# Nanobody recognition of a chorismate mutase: the helix and loop site

The problem at this site is mixed chemistry: greasy patches sit among acidic side chains, with a few basic ones at the edges. A binder has to cover the first, pair with the second and avoid repelling the third.

The target is a chorismate mutase from Methanomicrobia, possibly one domain of the full protein. Enzymes of this family convert chorismate to prephenate. The binder is a nanobody, numbered sequentially along the chain. Structures and binding outcomes here are all computed, not measured, and any of them may be mistaken.

Target sequence: MDLSAVREEIRKIDLKIAELIKARTDLAIHVYKAKKEQNFAIVDNKQVEDVLRRAEEFAIANGLNSDAMKRIFEILIEMNTDEQERFLREGIE

Starting binder, the first template: QVQLQESGGGLVQAGGSLRLSCAASGSIYSMKYITWYRQAPGKQREWVATMKEGEKAYYASSVEGRFTLSRDNAKNTVYLQMNSLKPEDTAVYYCNLREKVRYYWGQGTQVTVSS

Here is the predicted structure of the unmutated complex.
């Protein structure tokens, strides 16, 4: 497989990653609404640590850099949290 | 390691005022993303107000117009000015700092409003 063909396969994978990130971030409205119904009951770092732990475990099991995987998921969580905070500021029901 | 300390709570008559403080102890941080919550006896903790650096603070409808957030960057401290207090404001008030994806809590400060 030449370099051009490899780059095309990477581009296809990148599009799938982007679509999944969008789908994941779109769930922020549902998380926000659930928290709002509970009067924004205490934010629990345990859920964040569970997500990051699962990401690290997956990376280790599959020969990936676990620190890099953790950083990726930290960004994904941040994107989701930022949307929830925006909904709060805008008064979204 | 970041630790938060709330102070300024106490007993006050209805219609009175209190100013709560939230200060970081330990190594860093800027107090860029601070949220106040409160928890009355027998109730779930509820959101009160949020301040994010560079943006206007926003408040729960039950306190808007009566409570004001402010910040002193030199002291790395956030204040919650509480005016026109009502017995319904009686609660333990908690300061929360958001640092990227992690949240840090103080121990809380008791506010009691007598009628």
């Amino acid at each position: 497989m030449d370099l051009s063909a490899v780059r095309e396969e990477i581009r296809k994978i990148d599009l799938k990653i982007a679509e999944l990130i969008k789908a994941r971030t779109d769930l922020a409205i549902h998380v926000y609404k659930a928290k709002k119904e509970q009067n924004f009951a205490i934010v629990d770092n345990k859920q964040v640590e569970d997500v990051l732990r699962r990401a690290e475990e997956f990376a280790i099991a599959n020969g990936l850099n676990s620190d890099a995987m953790k950083r990726i998921f930290e960004i994904l969580i941040e994107m989701n949290t930022d949307e929830q905070e925006r909904f709060l500021r805008e008064g979204i029901e | 390691q970041v630790q938060l300390q709330e102070s300024g709570g106490g007993l006050v008559q209805a219609g009175g005022s209190l100013r709560l403080s939230c200060a970081a102890s330990g190594s860093i941080y800027s107090m860029k993303y601070i949220t106040w919550y409160r928890q009355a006896p027998g109730k779930q903790r509820e959101w009160v107000a949020t301040m994010k650096e560079g943006e206007k603070a926003y408040y729960a409808s039950s306190v808007e117009g009566r409570f004001t957030l402010s910040r002193d960057n030199a002291k790395n401290t956030v204040y919650l000015q509480m005016n026109s207090l009502k017995p319904e404001d009686t609660a333990v008030y908690y300061c929360n700092l958001r640092e990227k994806v992690r949240y840090y809590w103080g121990q809380g400060t008791q506010v009691t409003v007598s009628s």

On the target, F40, I42, V43, V48, L52 and I77 offer nonpolar surface. E49, E74, E78, D82 and E85 supply negative charge, while K36 and R89 are positive. In the starting model, binder R98 pairs with target D82 and binder R102 with E49. Between them, V101 covers V48 and I77, and Y103 rests on V43 and T81. Binder Y58 lies against R89, which also has binder K52, a like charge, nearby.

## 1. R98->S

The way I see it, R98->S is a non-event for predicted binding, and the template stays. R98, in CDR3, packs on target T81 and forms a salt bridge with D82; S98 only grazes T81. Elsewhere, binder K32 gains salt bridges with E78 and D82. That second positive charge may compensate for the lost arginine.

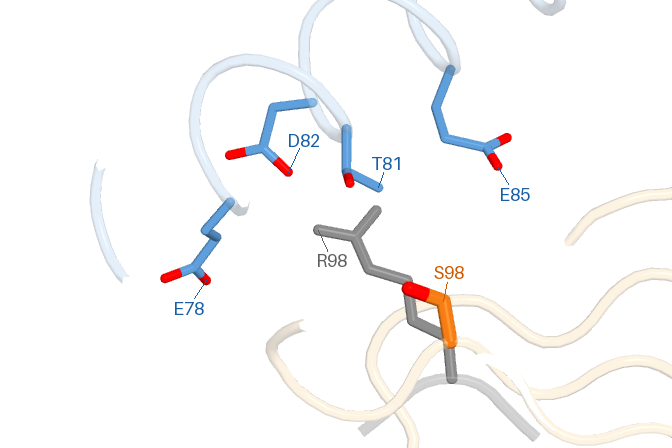
R98->S near target residues E78, T81, D82 and E85, with the old side chain gray, the new one orange and the target's residues blue. Here and below, any dashes link polar atoms that lie close in one sampled model; the description keeps to bonds found in a majority of the models.

## 2. T50->S + Y103->F

T50->S + Y103->F renders the binder neither more nor less potent, by prediction, at binding the target. The template is unchanged. Position 50, in CDR2, has little contact before or after. In CDR3, F103 still packs on target V43 but no longer on T81, and its backbone keeps the hydrogen bond to N45. The tyrosine hydroxyl therefore seems dispensable in this context.

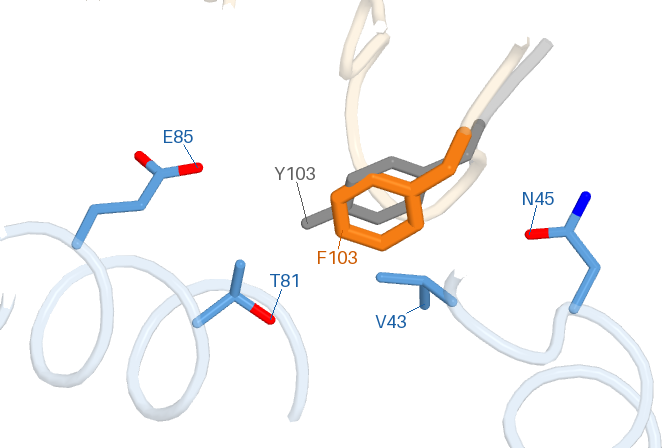
Y103->F beside target residues V43, N45, T81 and E85.

## 3. E55->Y + R102->S + Y103->K

Predicted affinity after E55->Y + R102->S + Y103->K stands below that of the template, which is kept. E55, in CDR2, has no steady contact to lose. In CDR3, R102 has its salt bridge with target E49, and Y103 has V43, T81 and N45. The model doesn't place this mutant confidently, so its new contacts are unknown. Losing the charge opposite E49 may contribute, but the three changes can't be separated.

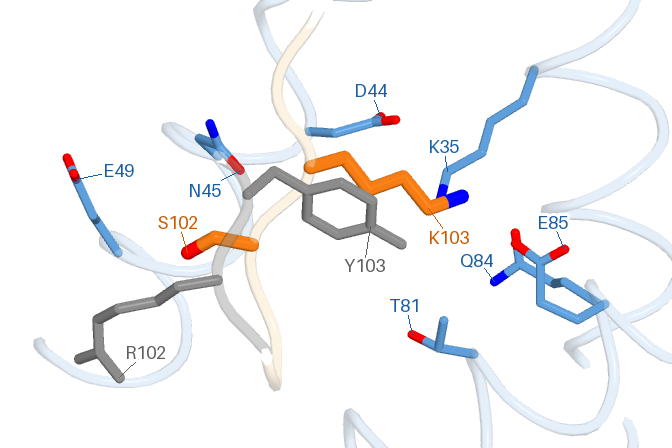
R102->S and Y103->K near target residues D44, N45, E49, T81 and E85.

## 4. R102->D + Y103->D

Should R102->D + Y103->D be made, recognition of the target will, by prediction, deteriorate. The template stays. Both changes put negative charge into CDR3, where R102 pairs with target E49 and Y103 packs on V43 and T81. Repulsion from the target's acids is a likely reason, though the pose is too uncertain to show it.

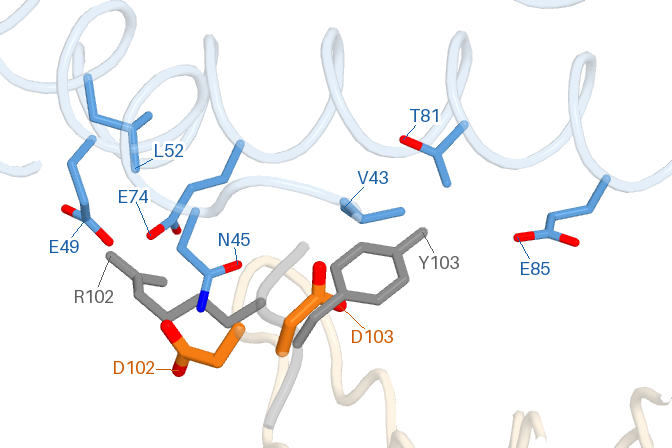
R102->D and Y103->D, laid onto the earlier design's pose, near target residues N45, E49, E74 and E85.

## 5. Y58->W + R102->W

As for Y58->W + R102->W, the binder ends up binding better, by prediction, and both changes enter the template. In CDR2, W58 packs on target R89 just as Y58 does. In CDR3, R102 gives up its salt bridge with E49, and W102 packs on N45, V48, E49 and L52 instead. Binder R98 also gains a salt bridge with E85. The broad nonpolar contact of W102 probably helps, but neither tryptophan is tested separately.

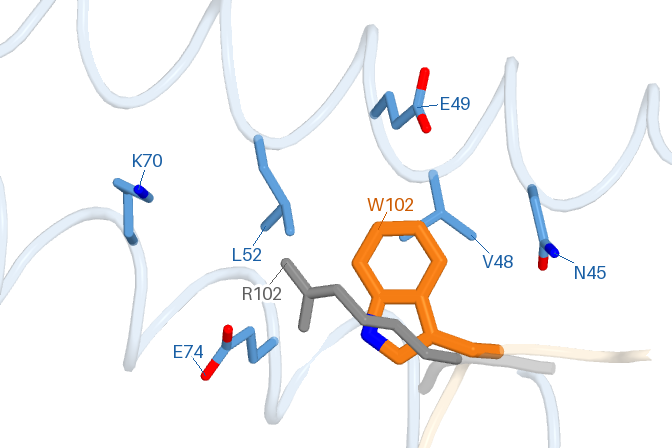
R102->W near target residues N45, V48, E49 and L52.

## 6. W58->K + V101->P + W102->F

Taken on its own, the W58->K + V101->P + W102->F variant may well bind the target less tightly than the template, which stands. K58 has no steady contact where W58 packs on target R89. P101 keeps V48 but loses I77 and E78, and F102 keeps N45, V48 and E49 but loses L52. The shrinking contact area is a plausible cause, shared among the three changes.

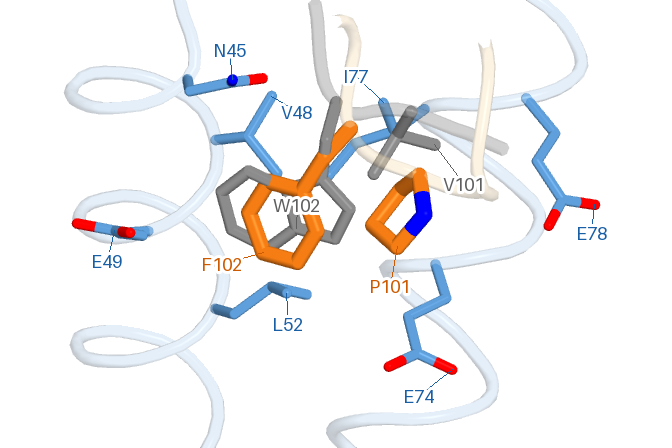
V101->P and W102->F near target residues V48, E49, L52, I77 and E78.

## 7. Y33->R + V101->A + W102->S

The way I see it, Y33->R + V101->A + W102->S is a large loss for predicted binding, so the template is kept. Y33, in CDR1, packs on and hydrogen-bonds to target E85. V101 covers V48, I77 and E78, and W102 covers V48 and L52. The mutant has no reliable pose. A101 and S102 offer much less nonpolar side chain, which may matter most, although R33 isn't tested separately.

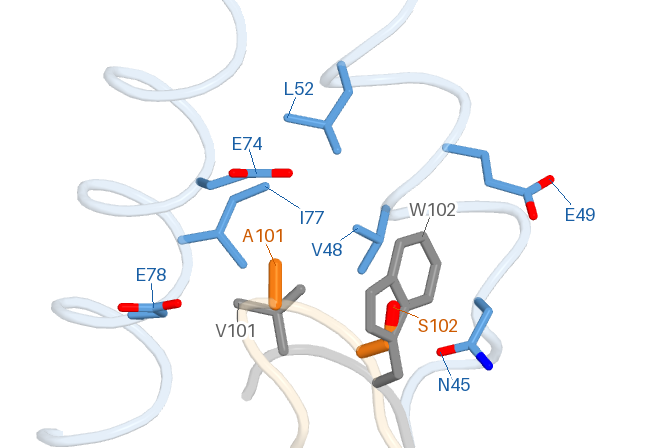
V101->A and W102->S near target residues V48, L52, I77 and E78.

## 8. R98->Y + V101->I + Y103->N

R98->Y + V101->I + Y103->N renders the binder far less potent, by prediction, at binding the target. The template holds. R98 now pairs with both D82 and E85 on the target, and Y98 can't replace that positive charge. This may be part of the loss, but S98 is tolerated in the starting binder, so the partner changes may count too. The model gives no dependable placement to settle it.

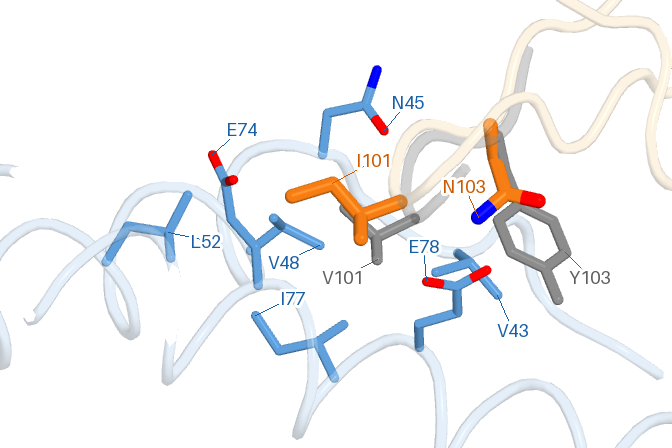
V101->I and Y103->N near target residues V43, N45, V48, I77 and E78.

## 9. R98->D + Y103->F

Predicted affinity after R98->D + Y103->F stands far below that of the template, which is retained. R98->D puts a negative charge where an arginine pairs with target D82 and E85, so repulsion is the likeliest reason. F103 can't make the hydrogen bond that Y103 makes to E85, yet F103 is tolerated in the starting binder. The mutant's own contacts can't be read with confidence.

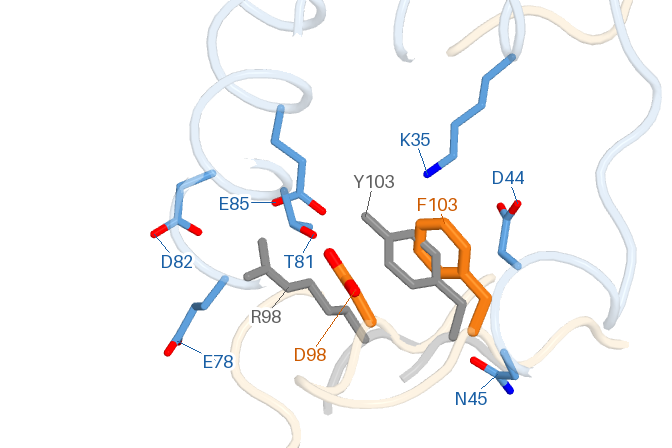
R98->D and Y103->F, laid onto the earlier design's pose, near target residues N45, T81, D82 and E85.

## 10. W102->N + Y104->Q

Should W102->N + Y104->Q be made, recognition of the target will, by prediction, deteriorate badly. The template remains. Y104 has no steady target contact, whereas W102 packs on N45, V48, E49 and L52. N102 is small and polar, a poor match for V48 and L52, which probably explains much of the loss. The pose is unclear, and Q104 can't be ruled out as a contributor.

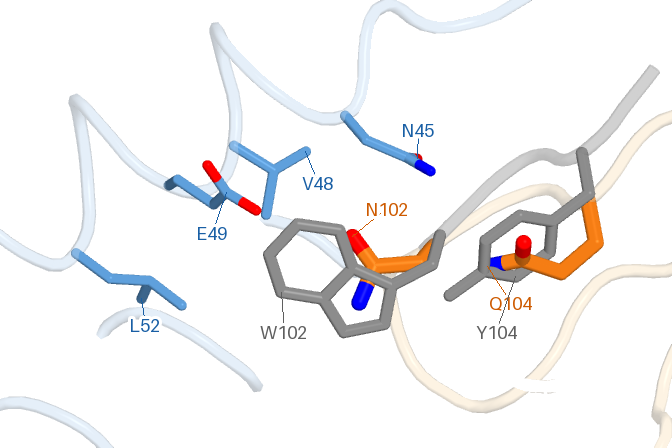
W102->N and Y104->Q near target residues N45, V48, E49 and L52.

## 11. K100->F + V101->I + Y103->A

As for K100->F + V101->I + Y103->A, the binder ends up binding better, by prediction, and all three changes join the template. K100 has no steady contact, while F100 packs on target E74 and E78. I101 keeps V48, I77 and E78 and adds E74. A103 loses T81 and E85 but packs on V43, and its backbone still hydrogen-bonds to N45. Added nonpolar contact at 100 and 101 may outweigh what position 103 gives up, but the three shares are unknown.

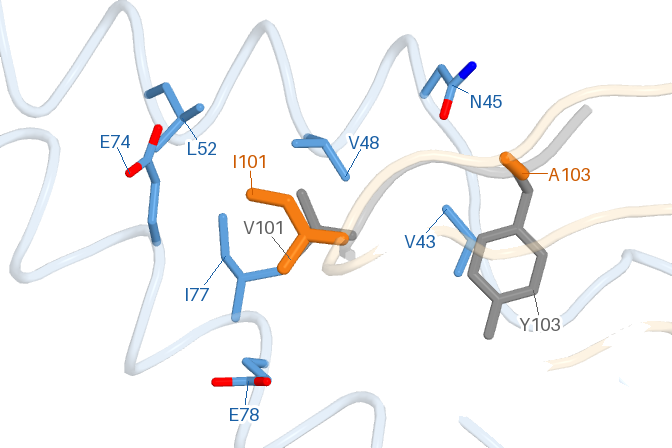
V101->I and Y103->A near target residues V43, N45, V48, E74 and I77.

## 12. E55->G + W102->R

Taken on its own, the E55->G + W102->R variant may well bind the target less tightly than the template, which stays. E55 packs on and forms a salt bridge with target R89; G55 has no side chain to do either. R102 pairs with E49 but keeps only V48 of the surface W102 covers. Losing the partner for R89 is one plausible cause, and the smaller nonpolar contact at 102 is another.

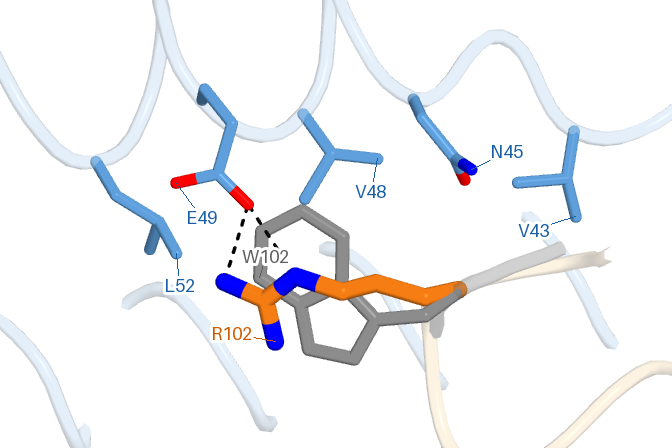
W102->R near target residues N45, V48, E49 and L52.

## 13. W58->Y + F100->T

The way I see it, W58->Y + F100->T is a large loss for predicted binding, and the template is kept. Y58 still packs on target R89, and it adds L88 and a hydrogen bond to E85. T100, by contrast, makes only slight contact with E78 and T81, where F100 packs on E74 and E78. The contacts point towards position 100, without proving it.

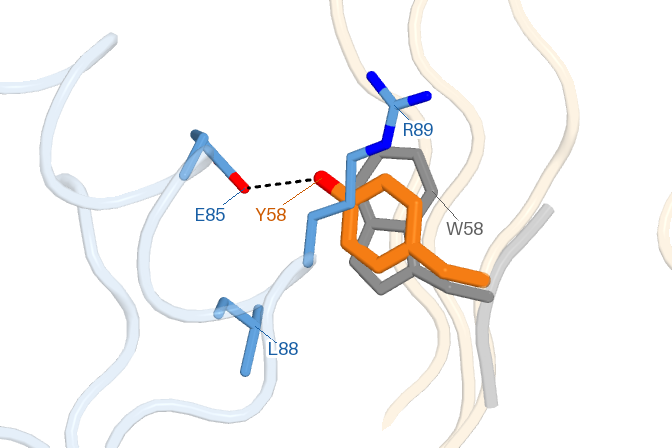
W58->Y near target residues E85, L88 and R89.

## 14. N96->R + F100->L

N96->R + F100->L renders the binder far less potent, by prediction, at binding the target. The template doesn't change. R96, in CDR3, gains salt bridges with target D44 and E85, but L100 has no steady contact in place of F100's packing on E74 and E78. A103 and R98 also lose V43. The new charge pairs apparently don't make up for this disturbed packing.

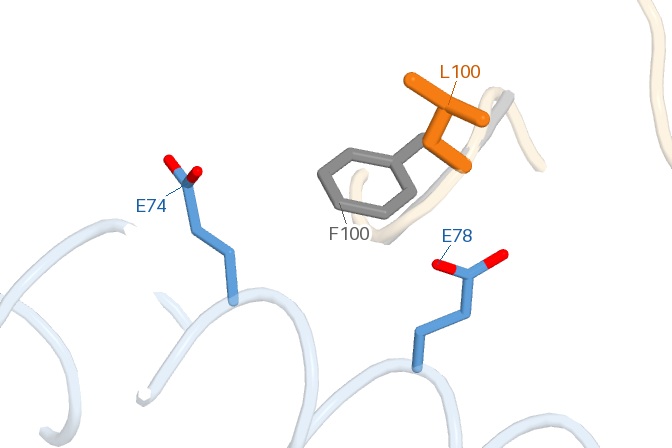
F100->L near target residues E74 and E78.

## 15. E55->G

Predicted affinity after E55->G stands far below that of the template, which is retained. With no other change present, the loss belongs to position 55. G55 gives up both the packing and the salt bridge with target R89, and binder R98 loses its bridge with E85. K32 gains salt bridges with E78 and D82, but they don't rescue the mutant. Missing negative charge beside R89 is the simplest explanation.

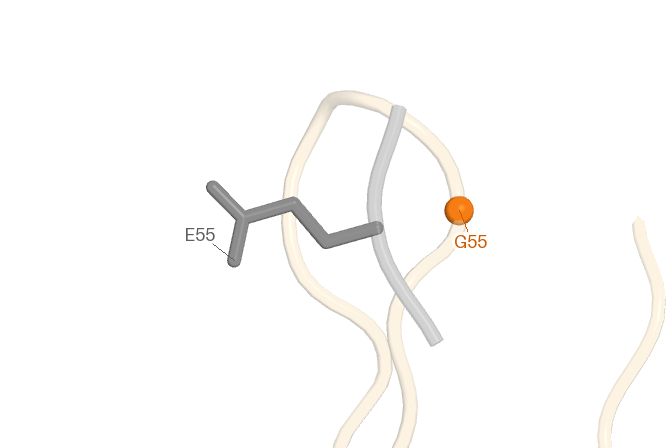
E55->G, with the old binder laid onto the new pose and no target residue close enough to draw.

## 16. K52->D

Should K52->D be made, recognition of the target will, by prediction, continue unaltered. The template stays as it is. Neither K52 nor D52, in CDR2, has a steady target contact. The salt bridges from E55 to R89 and from R98 to E85 disappear, while K32 gains bridges with E78 and D82. These exchanges may roughly balance, so losing the E55 bridge isn't always costly when the glutamate itself remains.

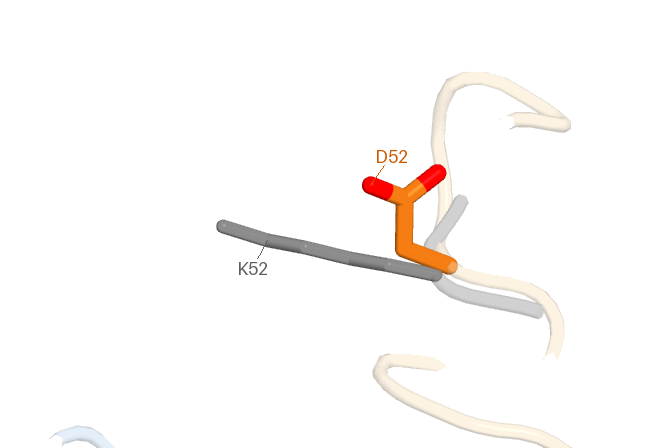
K52->D, with no target residue close enough to draw.

## 17. E55->G + W102->F

As for E55->G + W102->F, the binder ends up binding worse, by prediction, so the template stands. G55 again leaves target R89 without its partner, which probably accounts for some of the loss. F102 keeps N45, V48 and E49 but not L52. Since E55->G does even worse by itself, this mutant gives no evidence that F102 is harmful.

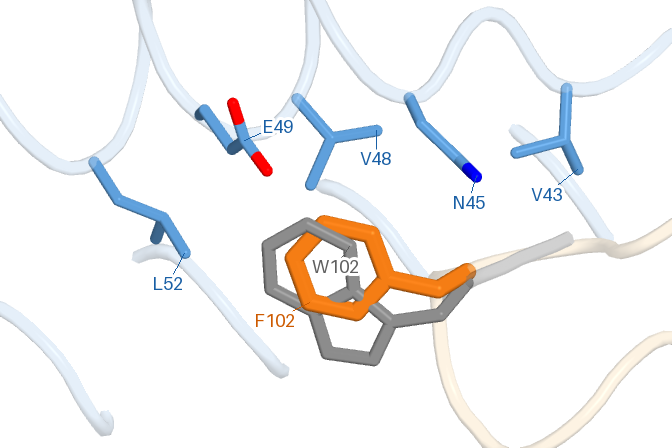
W102->F near target residues V43, N45, V48, E49 and L52.

## 18. Y29->A

Taken on its own, the Y29->A variant may well bind the target more tightly than the template, and A29 is carried forward. Neither Y29 nor A29, in CDR1, has a steady target contact. K32 gains salt bridges with E78 and D82, and Y37 packs on F40, but similar gains also appear in mutants that lose. The contacts therefore don't explain this improvement.

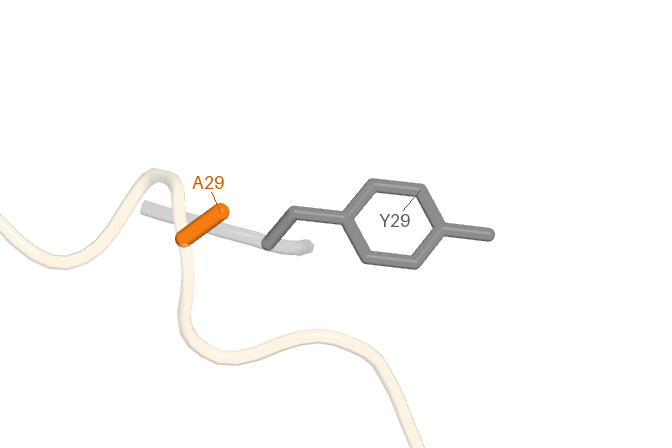
Y29->A, with no target residue close enough to draw.

## The final design

The last template is the overall best, predicted to bind far better than the starting binder. It combines Y29->A, Y58->W, K100->F, V101->I, R102->W and Y103->A. Confidence in its modelled interface is moderate.

Final binder: QVQLQESGGGLVQAGGSLRLSCAASGSIASMKYITWYRQAPGKQREWVATMKEGEKAWYASSVEGRFTLSRDNAKNTVYLQMNSLKPEDTAVYYCNLREFIWAYWGQGTQVTVSS

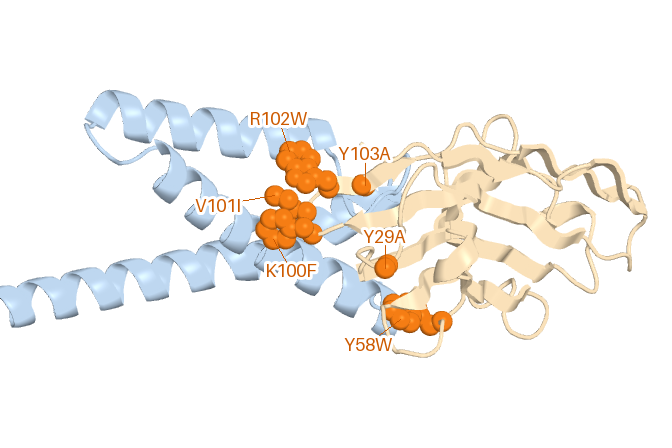
The whole final complex, with the target pale blue, the binder pale orange and the side chains that differ from the start as orange spheres.

## What this target wants from a binder

The predictions favor a largely nonpolar CDR3 centre. W102 covers target V48 and L52, I101 covers V48 and I77, and F100 packs on E74 and E78. Small or polar residues at 102 do poorly, but always alongside other changes, and phenylalanine there remains unresolved. At 100, threonine and leucine both accompany large losses, again with a partner change. At 101, isoleucine appears in both a winning and a losing combination, so its own value is open.

Charge matters around that centre. Arginine at 98 suits D82 and E85, and aspartate there is best avoided, though serine is tolerated in the starting binder. E55 has the clearest support: removing its side chain alone is predicted to be very costly, probably because it faces R89. An aromatic residue at 58 can also pack on R89, while lysine loses that contact.

Position 103 tolerates a small side chain in the final setting, where its backbone still reaches N45. Charged residues there appear only in losing combinations. Finally, A29 is a reminder that a helpful change need not touch the target, and that a new salt bridge is no guarantee of better predicted binding.